The surface that this binder was modelled to cover on HrcA, the heat-inducible transcription repressor, consisted mainly of beta strands and the loops joining them, with a helix alongside. It offered a mixture of nonpolar, polar and charged side chains. The binder was a helical minibinder of 93 residues.

Target sequence: MVSERGLDVLRVIVQDYVSSREPVGSKSIVERHAFGVSAATIRNDMALLEEEELIAAPHTSSGRVPTDKGYRLFVDQLADVRPLTPAQRQAIHVFLGESVDLDDVLARTVRLLAQLTNQVALVQYPSLATSHVKHVELVALSTTRVLTVLITDTGRVEQRVVELAGDPDDAFLAVMRTRINQAVGGLGLAEAATRLETLSDEVEPAQRAAASVLAGTLVEQVLANRQERLLLAGSANLARTERDFPGSISPVLEAIEEQVVLLRLLGEMEADQHGVSVSIGRENAPFGLGETSVLTSGYSSSGGVLARLGVLGPTRMDYSTNMASVRAVARYLSRLLEER

Starting binder sequence: GIEERFKRFKKRIKKKEKKLRRYIERGEYEKAIELIFEMIDLLAFFVRLIRDMGSDDEEEKERIVDETIKMMRPLFAILKYVYKQIRKEEAAQ

Predicted complex (target, then binder):
Amino acid sequence: MVSERGLDVLRVIVQDYVSSREPVGSKSIVERHAFGVSAATIRNDMALLEEEELIAAPHTSSGRVPTDKGYRLFVDQLADVRPLTPAQRQAIHVFLGESVDLDDVLARTVRLLAQLTNQVALVQYPSLATSHVKHVELVALSTTRVLTVLITDTGRVEQRVVELAGDPDDAFLAVMRTRINQAVGGLGLAEAATRLETLSDEVEPAQRAAASVLAGTLVEQVLANRQERLLLAGSANLARTERDFPGSISPVLEAIEEQVVLLRLLGEMEADQHGVSVSIGRENAPFGLGETSVLTSGYSSSGGVLARLGVLGPTRMDYSTNMASVRAVARYLSRLLEER
Amino acid sequence: GIEERFKRFKKRIKKKEKKLRRYIERGEYEKAIELIFEMIDLLAFFVRLIRDMGSDDEEEKERIVDETIKMMRPLFAILKYVYKQIRKEEAAQ
Repeated sequence: MVSERGLDVLRVIVQDYVSSREPVGSKSIVERHAFGVSAATIRNDMALLEEEELIAAPHTSSGRVPTDKGYRLFVDQLADVRPLTPAQRQAIHVFLGESVDLDDVLARTVRLLAQLTNQVALVQYPSLATSHVKHVELVALSTTRVLTVLITDTGRVEQRVVELAGDPDDAFLAVMRTRINQAVGGLGLAEAATRLETLSDEVEPAQRAAASVLAGTLVEQVLANRQERLLLAGSANLARTERDFPGSISPVLEAIEEQVVLLRLLGEMEADQHGVSVSIGRENAPFGLGETSVLTSGYSSSGGVLARLGVLGPTRMDYSTNMASVRAVARYLSRLLEER
Repeated sequence: GIEERFKRFKKRIKKKEKKLRRYIERGEYEKAIELIFEMIDLLAFFVRLIRDMGSDDEEEKERIVDETIKMMRPLFAILKYVYKQIRKEEAAQ
């Protein structure tokens, strides 16, 4: 069991190490912080912290650095996540208030967050909970392959390539396109899926197999409700923190390029009591990001969480400041979306 | 505002339509396909922009959204033509 003074020692080790990149020793703690005890007493506290695996020596005869477990304890119990000042909040308001549409608001948000935190920032596009079918198109690519295109009134274009048995000709595809658009045009996505499930029953027996494949593919497209897009900013900030990735920054760069890994990670993160979710180092190992910490907050419109925004970087990160920034930006984005 | 954004956007699309015509005329069908999908993506993106602009003139927004989506239809017709030409050329080998 770590004492109250031991927790204070951990807190200053995290703060000093994040600030300096230098392993922290008991002498520097006594000199820089007012504990009112000897360096020998602080050494004993550090030995207990090390026994609990909250700090470790990176090399023999060195000071100590926080472990991932130490950072977790710091975030959960010791970090002081203060509200931003009124001046800082006003700057956020002014910067974001110049935006005229969703894409611009999100792009400005991610750039702002990267600037405030000096980390890589990300913003997930909100879920399109209520979209309506605007148009469905069918394009023959070959004698057996057809491109199906679903266009929504929210600007989503969903494309799939399907393999059809037989040799569907242009006349068949034109008839199916007309029937599909008559059946589902203007409908919400859930209702459209229902209508598509019975569409193949309305065609002639000889064409029913092909119609069933087309309808089934369109049902999948209509029901697909995956968050498909992240906006990222501040990738150049990785150059300033490259030395904080002992193994390699390559997994982070790959995640930025492919985005699927980041979207999966964001989908599994939960908000804590303070409105910010934090995933530290090896907690991200299932995603191949074991040297990375990710801080996110949900943003909402019309009474529900739509998506997440946040930052990612090395585990040596200013958690208190970055959590405050992420939380404040998410709150302001939510407010702007409610006012529209 | 909204009408000025639409004018600038239509200008971008018209420039790309001229480029698409040249690819078709020269038989550069793979380039034509790439440009068609780029244009479809731009049109879809513009719909999202218009939908996300505040509560300006809602009738004007809906008209512009409808016009923008209608501009996709000729691109699908051209895409169908281009794939037919590619199939003809492959069969002639």

All structures and outcomes here were computed from a structural model, so they are plausible predictions that no measurement has checked. Each design made one swap in the template, meaning the best binder up to that point. Swaps always refer to binder residues. The first template was the starting sequence, which could not be placed on the target with confidence.

As a result of R5Y, in the first helix, predicted affinity was neither clearly gained nor lost. The swap traded a positive charge for an aromatic ring, but the binder's position was uncertain with either residue, so no contact could be assigned to them. The template kept R5.

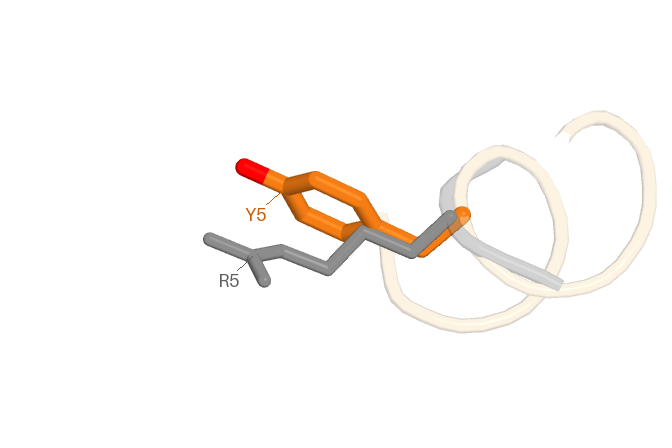
R5Y, with the old binder overlaid on the new pose and no target residue near enough to draw; close-ups show the old side chain in gray, the new one in orange and target residues in blue. Throughout, dashed lines are the polar contacts of just the one model drawn; only those that persist from model to model count as bonds in the text.

With L79Y, in the third helix, predicted binding went down. Tyrosine is larger than leucine and ends in a polar hydroxyl, but neither version docked reliably enough to show whether size or polarity mattered. Leucine stayed.

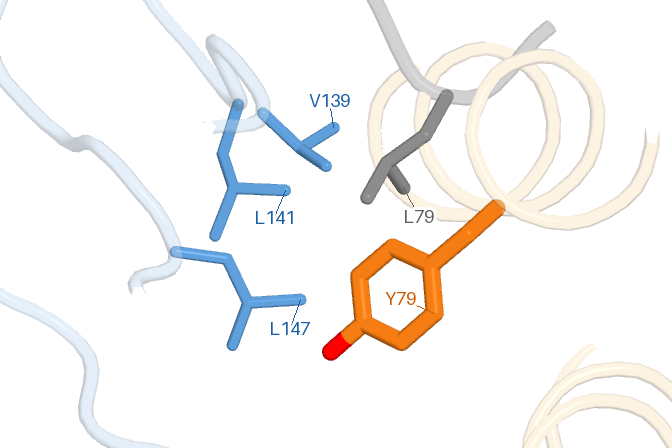
L79Y, shown with target residues V139, L141 and L147.

When A44K was applied to the second helix, binding was predicted to fall. A small residue that favors helices gave way to a long, charged one. There was no dependable interface from which to read a cause, and the swap was dropped.

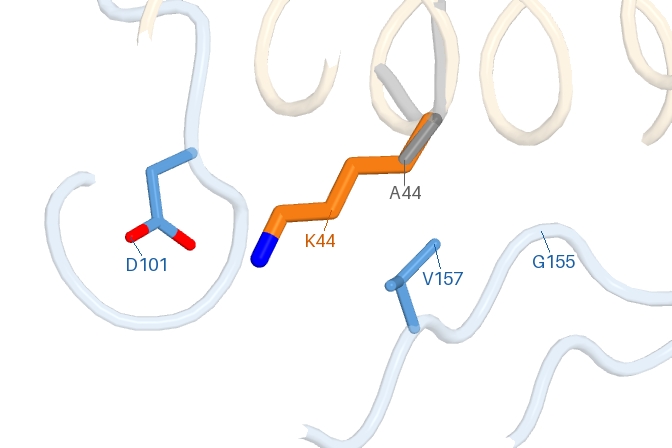
A44K, with the old binder overlaid on the new pose, beside target residues D101, G155 and V157.

The R48L mutant, also altered in the second helix, had diminished binding in the model. Leucine removed a charge and added nonpolar surface, which generally pays only when that surface can be buried. The placement remained too uncertain to test that idea, and R48 was retained.

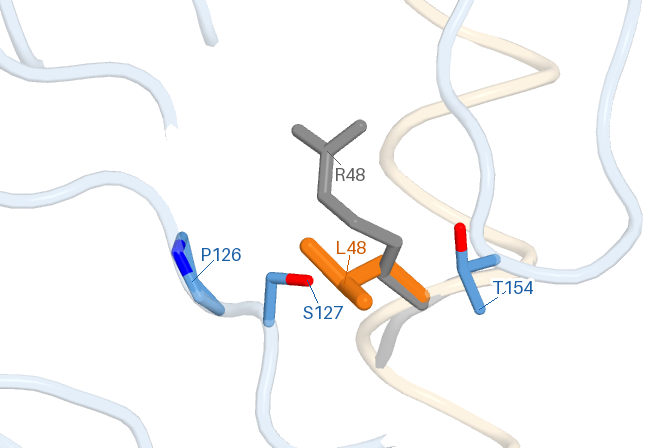
R48L, with the old binder overlaid on the new pose, beside target residues P126, S127 and T154.

When F76Q was introduced into the template, predicted binding was weakened. Polar glutamine replaced an aromatic ring on the third helix. A useful packing surface may have been lost, although neither design gave trustworthy contacts to confirm it. The template kept F76.

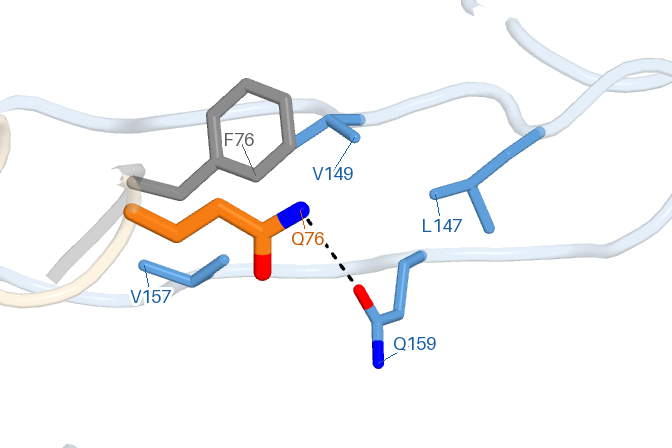
F76Q, with the old binder overlaid on the new pose, beside target residues L147, V149, V157 and Q159.

As a result of A44L, computed affinity declined, and the binder still had no settled position. Both a charged and a nonpolar replacement had now fared worse than alanine. Their shared feature was bulk, which suggested that position 44 suited a small residue, and alanine remained.

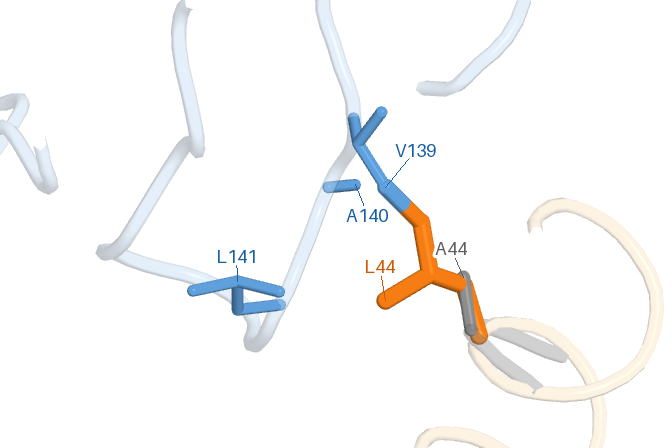
A44L, with the old binder overlaid on the new pose, beside target residues V139, A140 and L141.

With K80Y, in the third helix, predicted binding stayed about where it was. Exchanging a flexible, positive side chain for a neutral ring left the docking unresolved, so there were no contacts to compare. The template was unchanged.

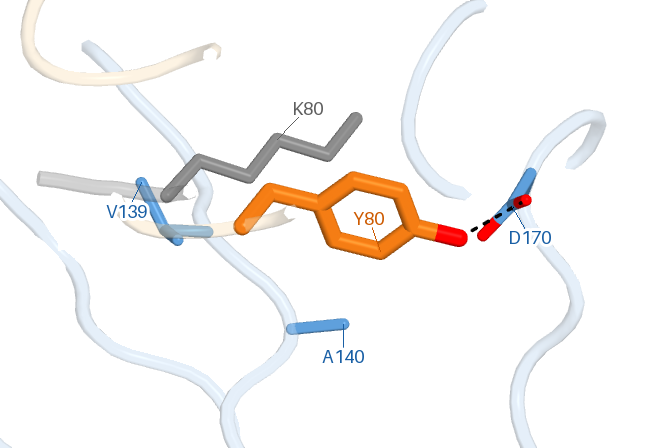
K80Y, shown with target residues V139, A140 and D170.

Once M72R was applied to the third helix, expected binding went down. Methionine and arginine are both long and flexible, but arginine carries a charge that is costly to bury. Without a reliable pose, that was only a possible explanation. The swap was set aside.

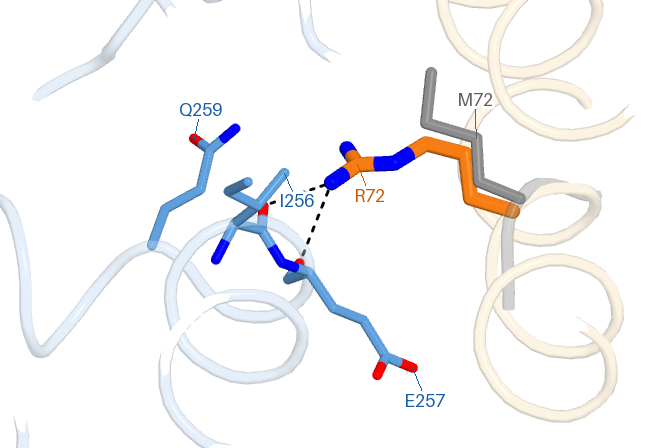
M72R, with the old binder overlaid on the new pose, beside target residues I256, E257 and Q259.

The K84L mutant roughly preserved the template's predicted binding. Replacing lysine with a nonpolar residue late in the third helix did not produce a well-defined complex, and the template kept K84.

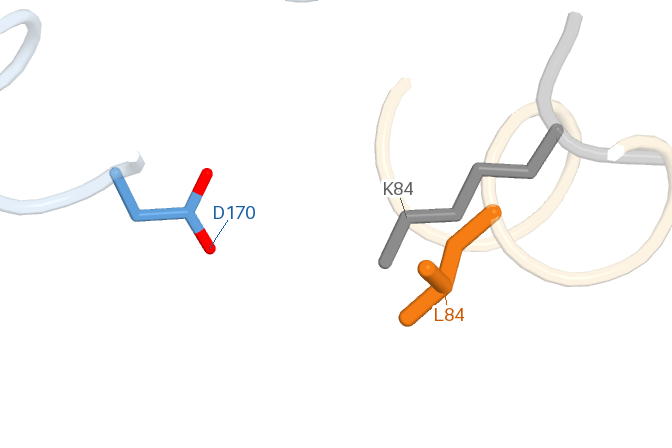
K84L, shown with target residue D170.

When M72V was introduced, modelled binding was weakened. Valine is nonpolar like methionine, but it is shorter and branches next to the backbone, which helices tolerate less well. Either property could have mattered, and the uncertain placement could not separate them. Methionine stayed.

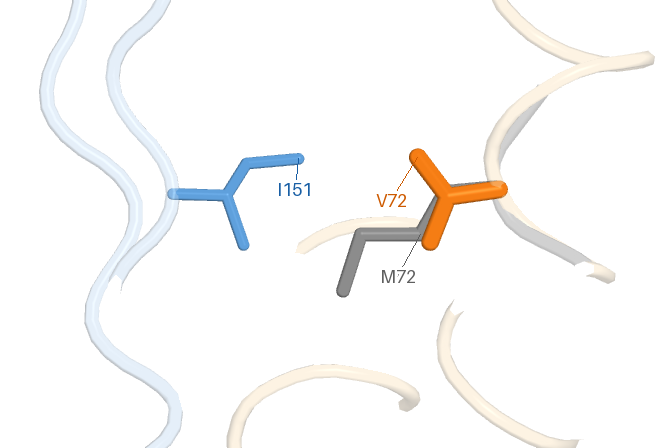
M72V, with the old binder overlaid on the new pose, beside target residue I151.

As a result of K80R, a large amount of predicted affinity was gained. Whereas the lysine version could not be placed reliably, this design took a defined position on the strands. R80 lay against target residues E137, V139 and R177 and formed a salt bridge, a pairing of opposite charges, with E137. It also sat close to the positive charge of target R177, a possible repulsion that was apparently tolerated.

Charge alone could not explain the gain, because lysine is positive too, and tyrosine had shown that a large, flat side chain was not enough. Arginine combines long reach with a broad charged tip that can donate several hydrogen bonds, and this probably suited E137 better. The K80R design became the template.

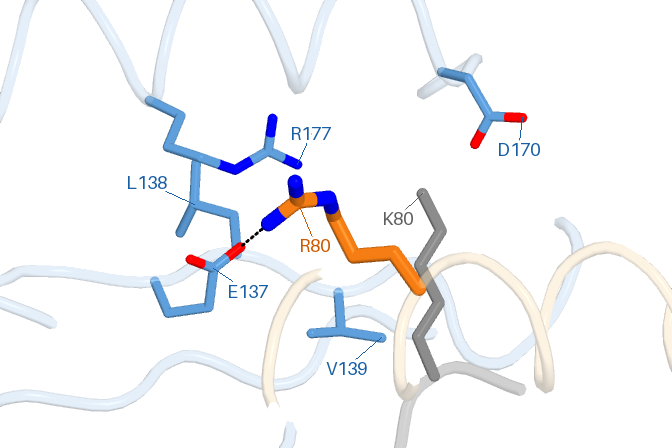
K80R, shown with target residues E137, L138, V139, D170 and R177.

With F76L in this new template, predicted binding went down sharply. The phenylalanine ring had rested on target residues H135, E137, V149 and I151, while leucine reached only E137. The binder also shifted. Its F37 left target L147, and its R51 lost a salt bridge with target D153 while coming to lie against T154.

Leucine kept the position nonpolar, so the likely problem was size and shape: the ring could span neighboring strands and cover V149 and I151. That reading also fitted the earlier loss with glutamine. F76 was retained.

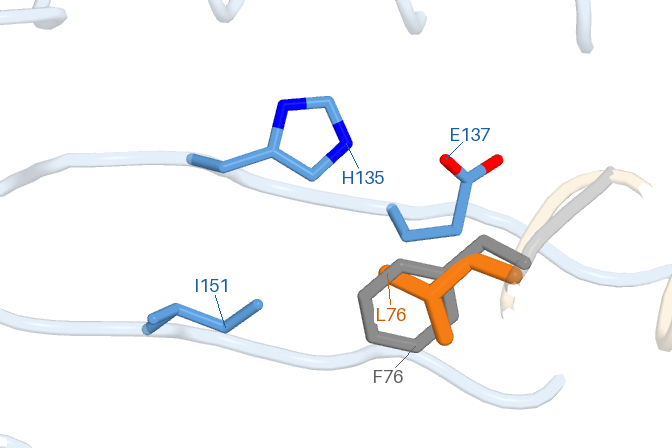
F76L, with the old binder overlaid on the new pose, beside target residues H135, E137 and I151.

When R87Y was applied near the end of the third helix, binding was predicted to fall steeply. On the target, arginine had made a salt bridge with D170, hydrogen-bonded to the backbone of A140 and touched L141 and S142. Tyrosine kept only the contact with S142. Elsewhere, binder V47 parted from target T154, and binder Y83 from target V139.

A neutral ring cannot supply the counter-charge for an aspartate, and losing both polar links probably loosened this end of the helix. The template kept R87.

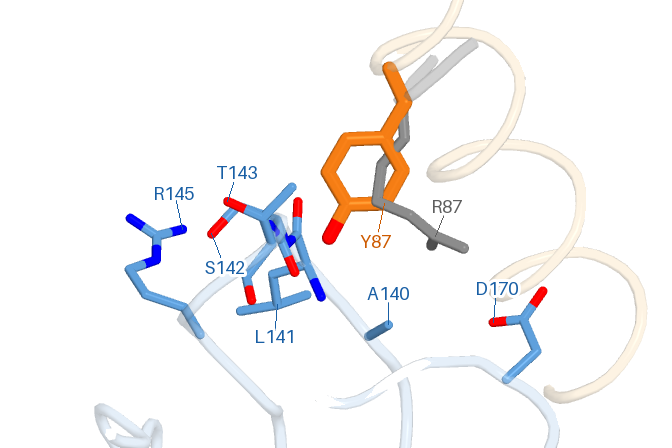
R87Y, shown with target residues A140, L141, S142, T143, R145 and D170.

The M72W mutant showed diminished binding in the model. Tryptophan sat against target I151 just as methionine had, so the contacts alone did not explain the loss. The pose shifted, however, which suggested that the rigid double ring was hard to accommodate. Together with the arginine and valine results on the earlier template, this pointed to a preference for a flexible, nonpolar side chain of moderate size. M72 stayed.

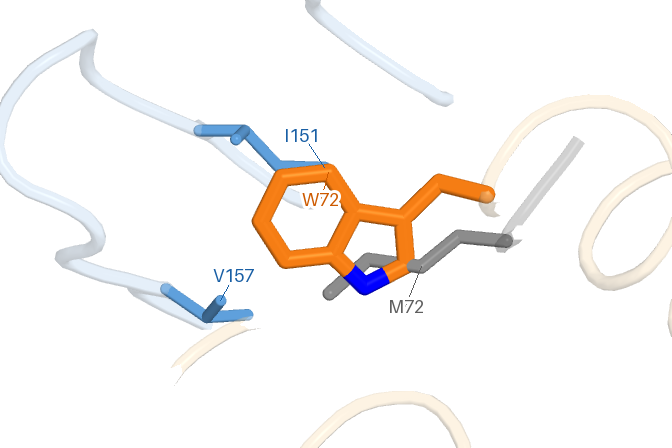
M72W, shown with target residues I151 and V157.

When R73I was introduced into the third helix of the template, predicted binding was improved. Arginine had only grazed target residues K134 and H135, whereas isoleucine settled against H135, and the neighboring binder residue M72 gained a contact with target V157. The swap plausibly helped by taking a positive charge away from the target's lysine and offering a compact nonpolar surface to the histidine ring.

Some contacts were given up: binder F37 with target L147, binder V47 with target T154, and the salt bridge from binder R51 to target D153. The design improved despite this, which suggested that these contacts were secondary, and that the losses with F76L and R87Y owed more to the swapped residues themselves. R73I joined K80R in the template.

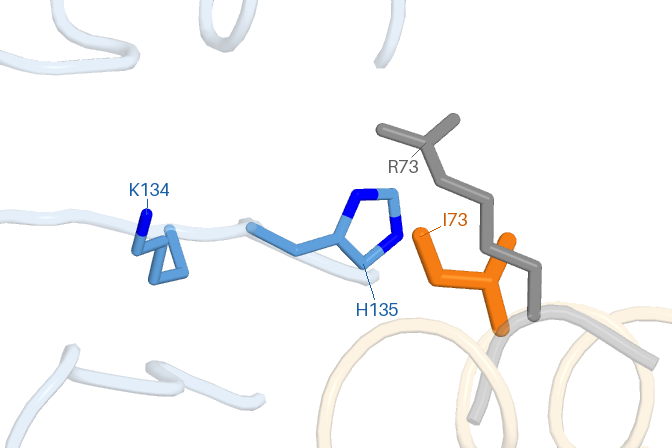
R73I, shown with target residues K134 and H135.

As a result of L79Y, now made alongside I73 and R80, much predicted affinity was lost. Tyrosine kept leucine's contact with target V139 and added a hydrogen bond to the backbone of target A140. Binder Y83 gained a contact with A140 and a hydrogen bond to the backbone of target S142, and binder F37 returned to target L147. In exchange, binder R80 and Y83 both came off V139, and binder R87 lost its hydrogen bond to A140.

The larger ring seemed to have made its new bond at the expense of its neighbors, a reminder to judge a swap by what it displaces as well as what it adds. Tyrosine had fared worse than leucine on both templates, and L79 was kept.

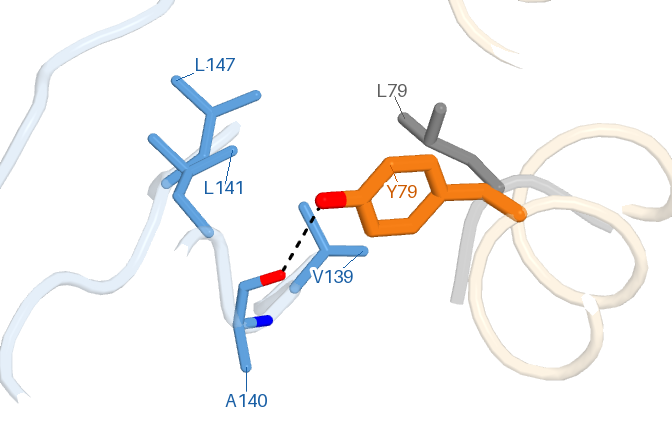
L79Y, shown with target residues V139, A140, L141 and L147.

The best design overall was the starting binder with K80R and R73I. It was predicted to bind far better than the start, and its interface was modelled with confidence.

Final binder sequence: GIEERFKRFKKRIKKKEKKLRRYIERGEYEKAIELIFEMIDLLAFFVRLIRDMGSDDEEEKERIVDETIKMMIPLFAILRYVYKQIRKEEAAQ

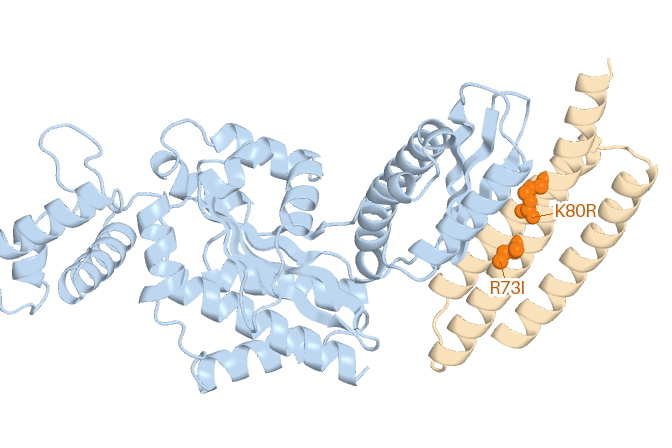
The whole final complex, with the target in pale blue, the binder in pale orange and the changed side chains, I73 and R80, as orange spheres.

Taken together, the predictions favored a binder that laid its third helix on the HrcA strands, with nonpolar side chains through the middle of the interface. Position 76 was best served by an aromatic ring over target E137, V149 and I151, and position 72 by a flexible methionine against I151 and V157. Position 73 suited a compact nonpolar residue on target H135. Position 79 suited leucine on target V139, apparently leaving room for binder Y83 to cover V139 and L141.

Charged residues were favored where they met a partner, above all arginine at 80 for target E137, and arginine at 87 for target D170 and the A140 backbone. Other contacts supported the final model but were not tested by swaps. Binder D66 paired with target K134, and binder I69 lay against K134 and D153. From the second helix, I40 met target V157, V47 met target G155, and R51 hydrogen-bonded to the backbone of target D153.

The predictions argued against giving up the ring at 76 or the arginine at 87, against tyrosine at 79, and against charged, short or very bulky residues at 72. With less structural support, they also disfavored larger residues at 44 and leucine at 48. What they favored on this surface was closely fitted nonpolar packing, joined by arginines that could reach the target's acidic side chains.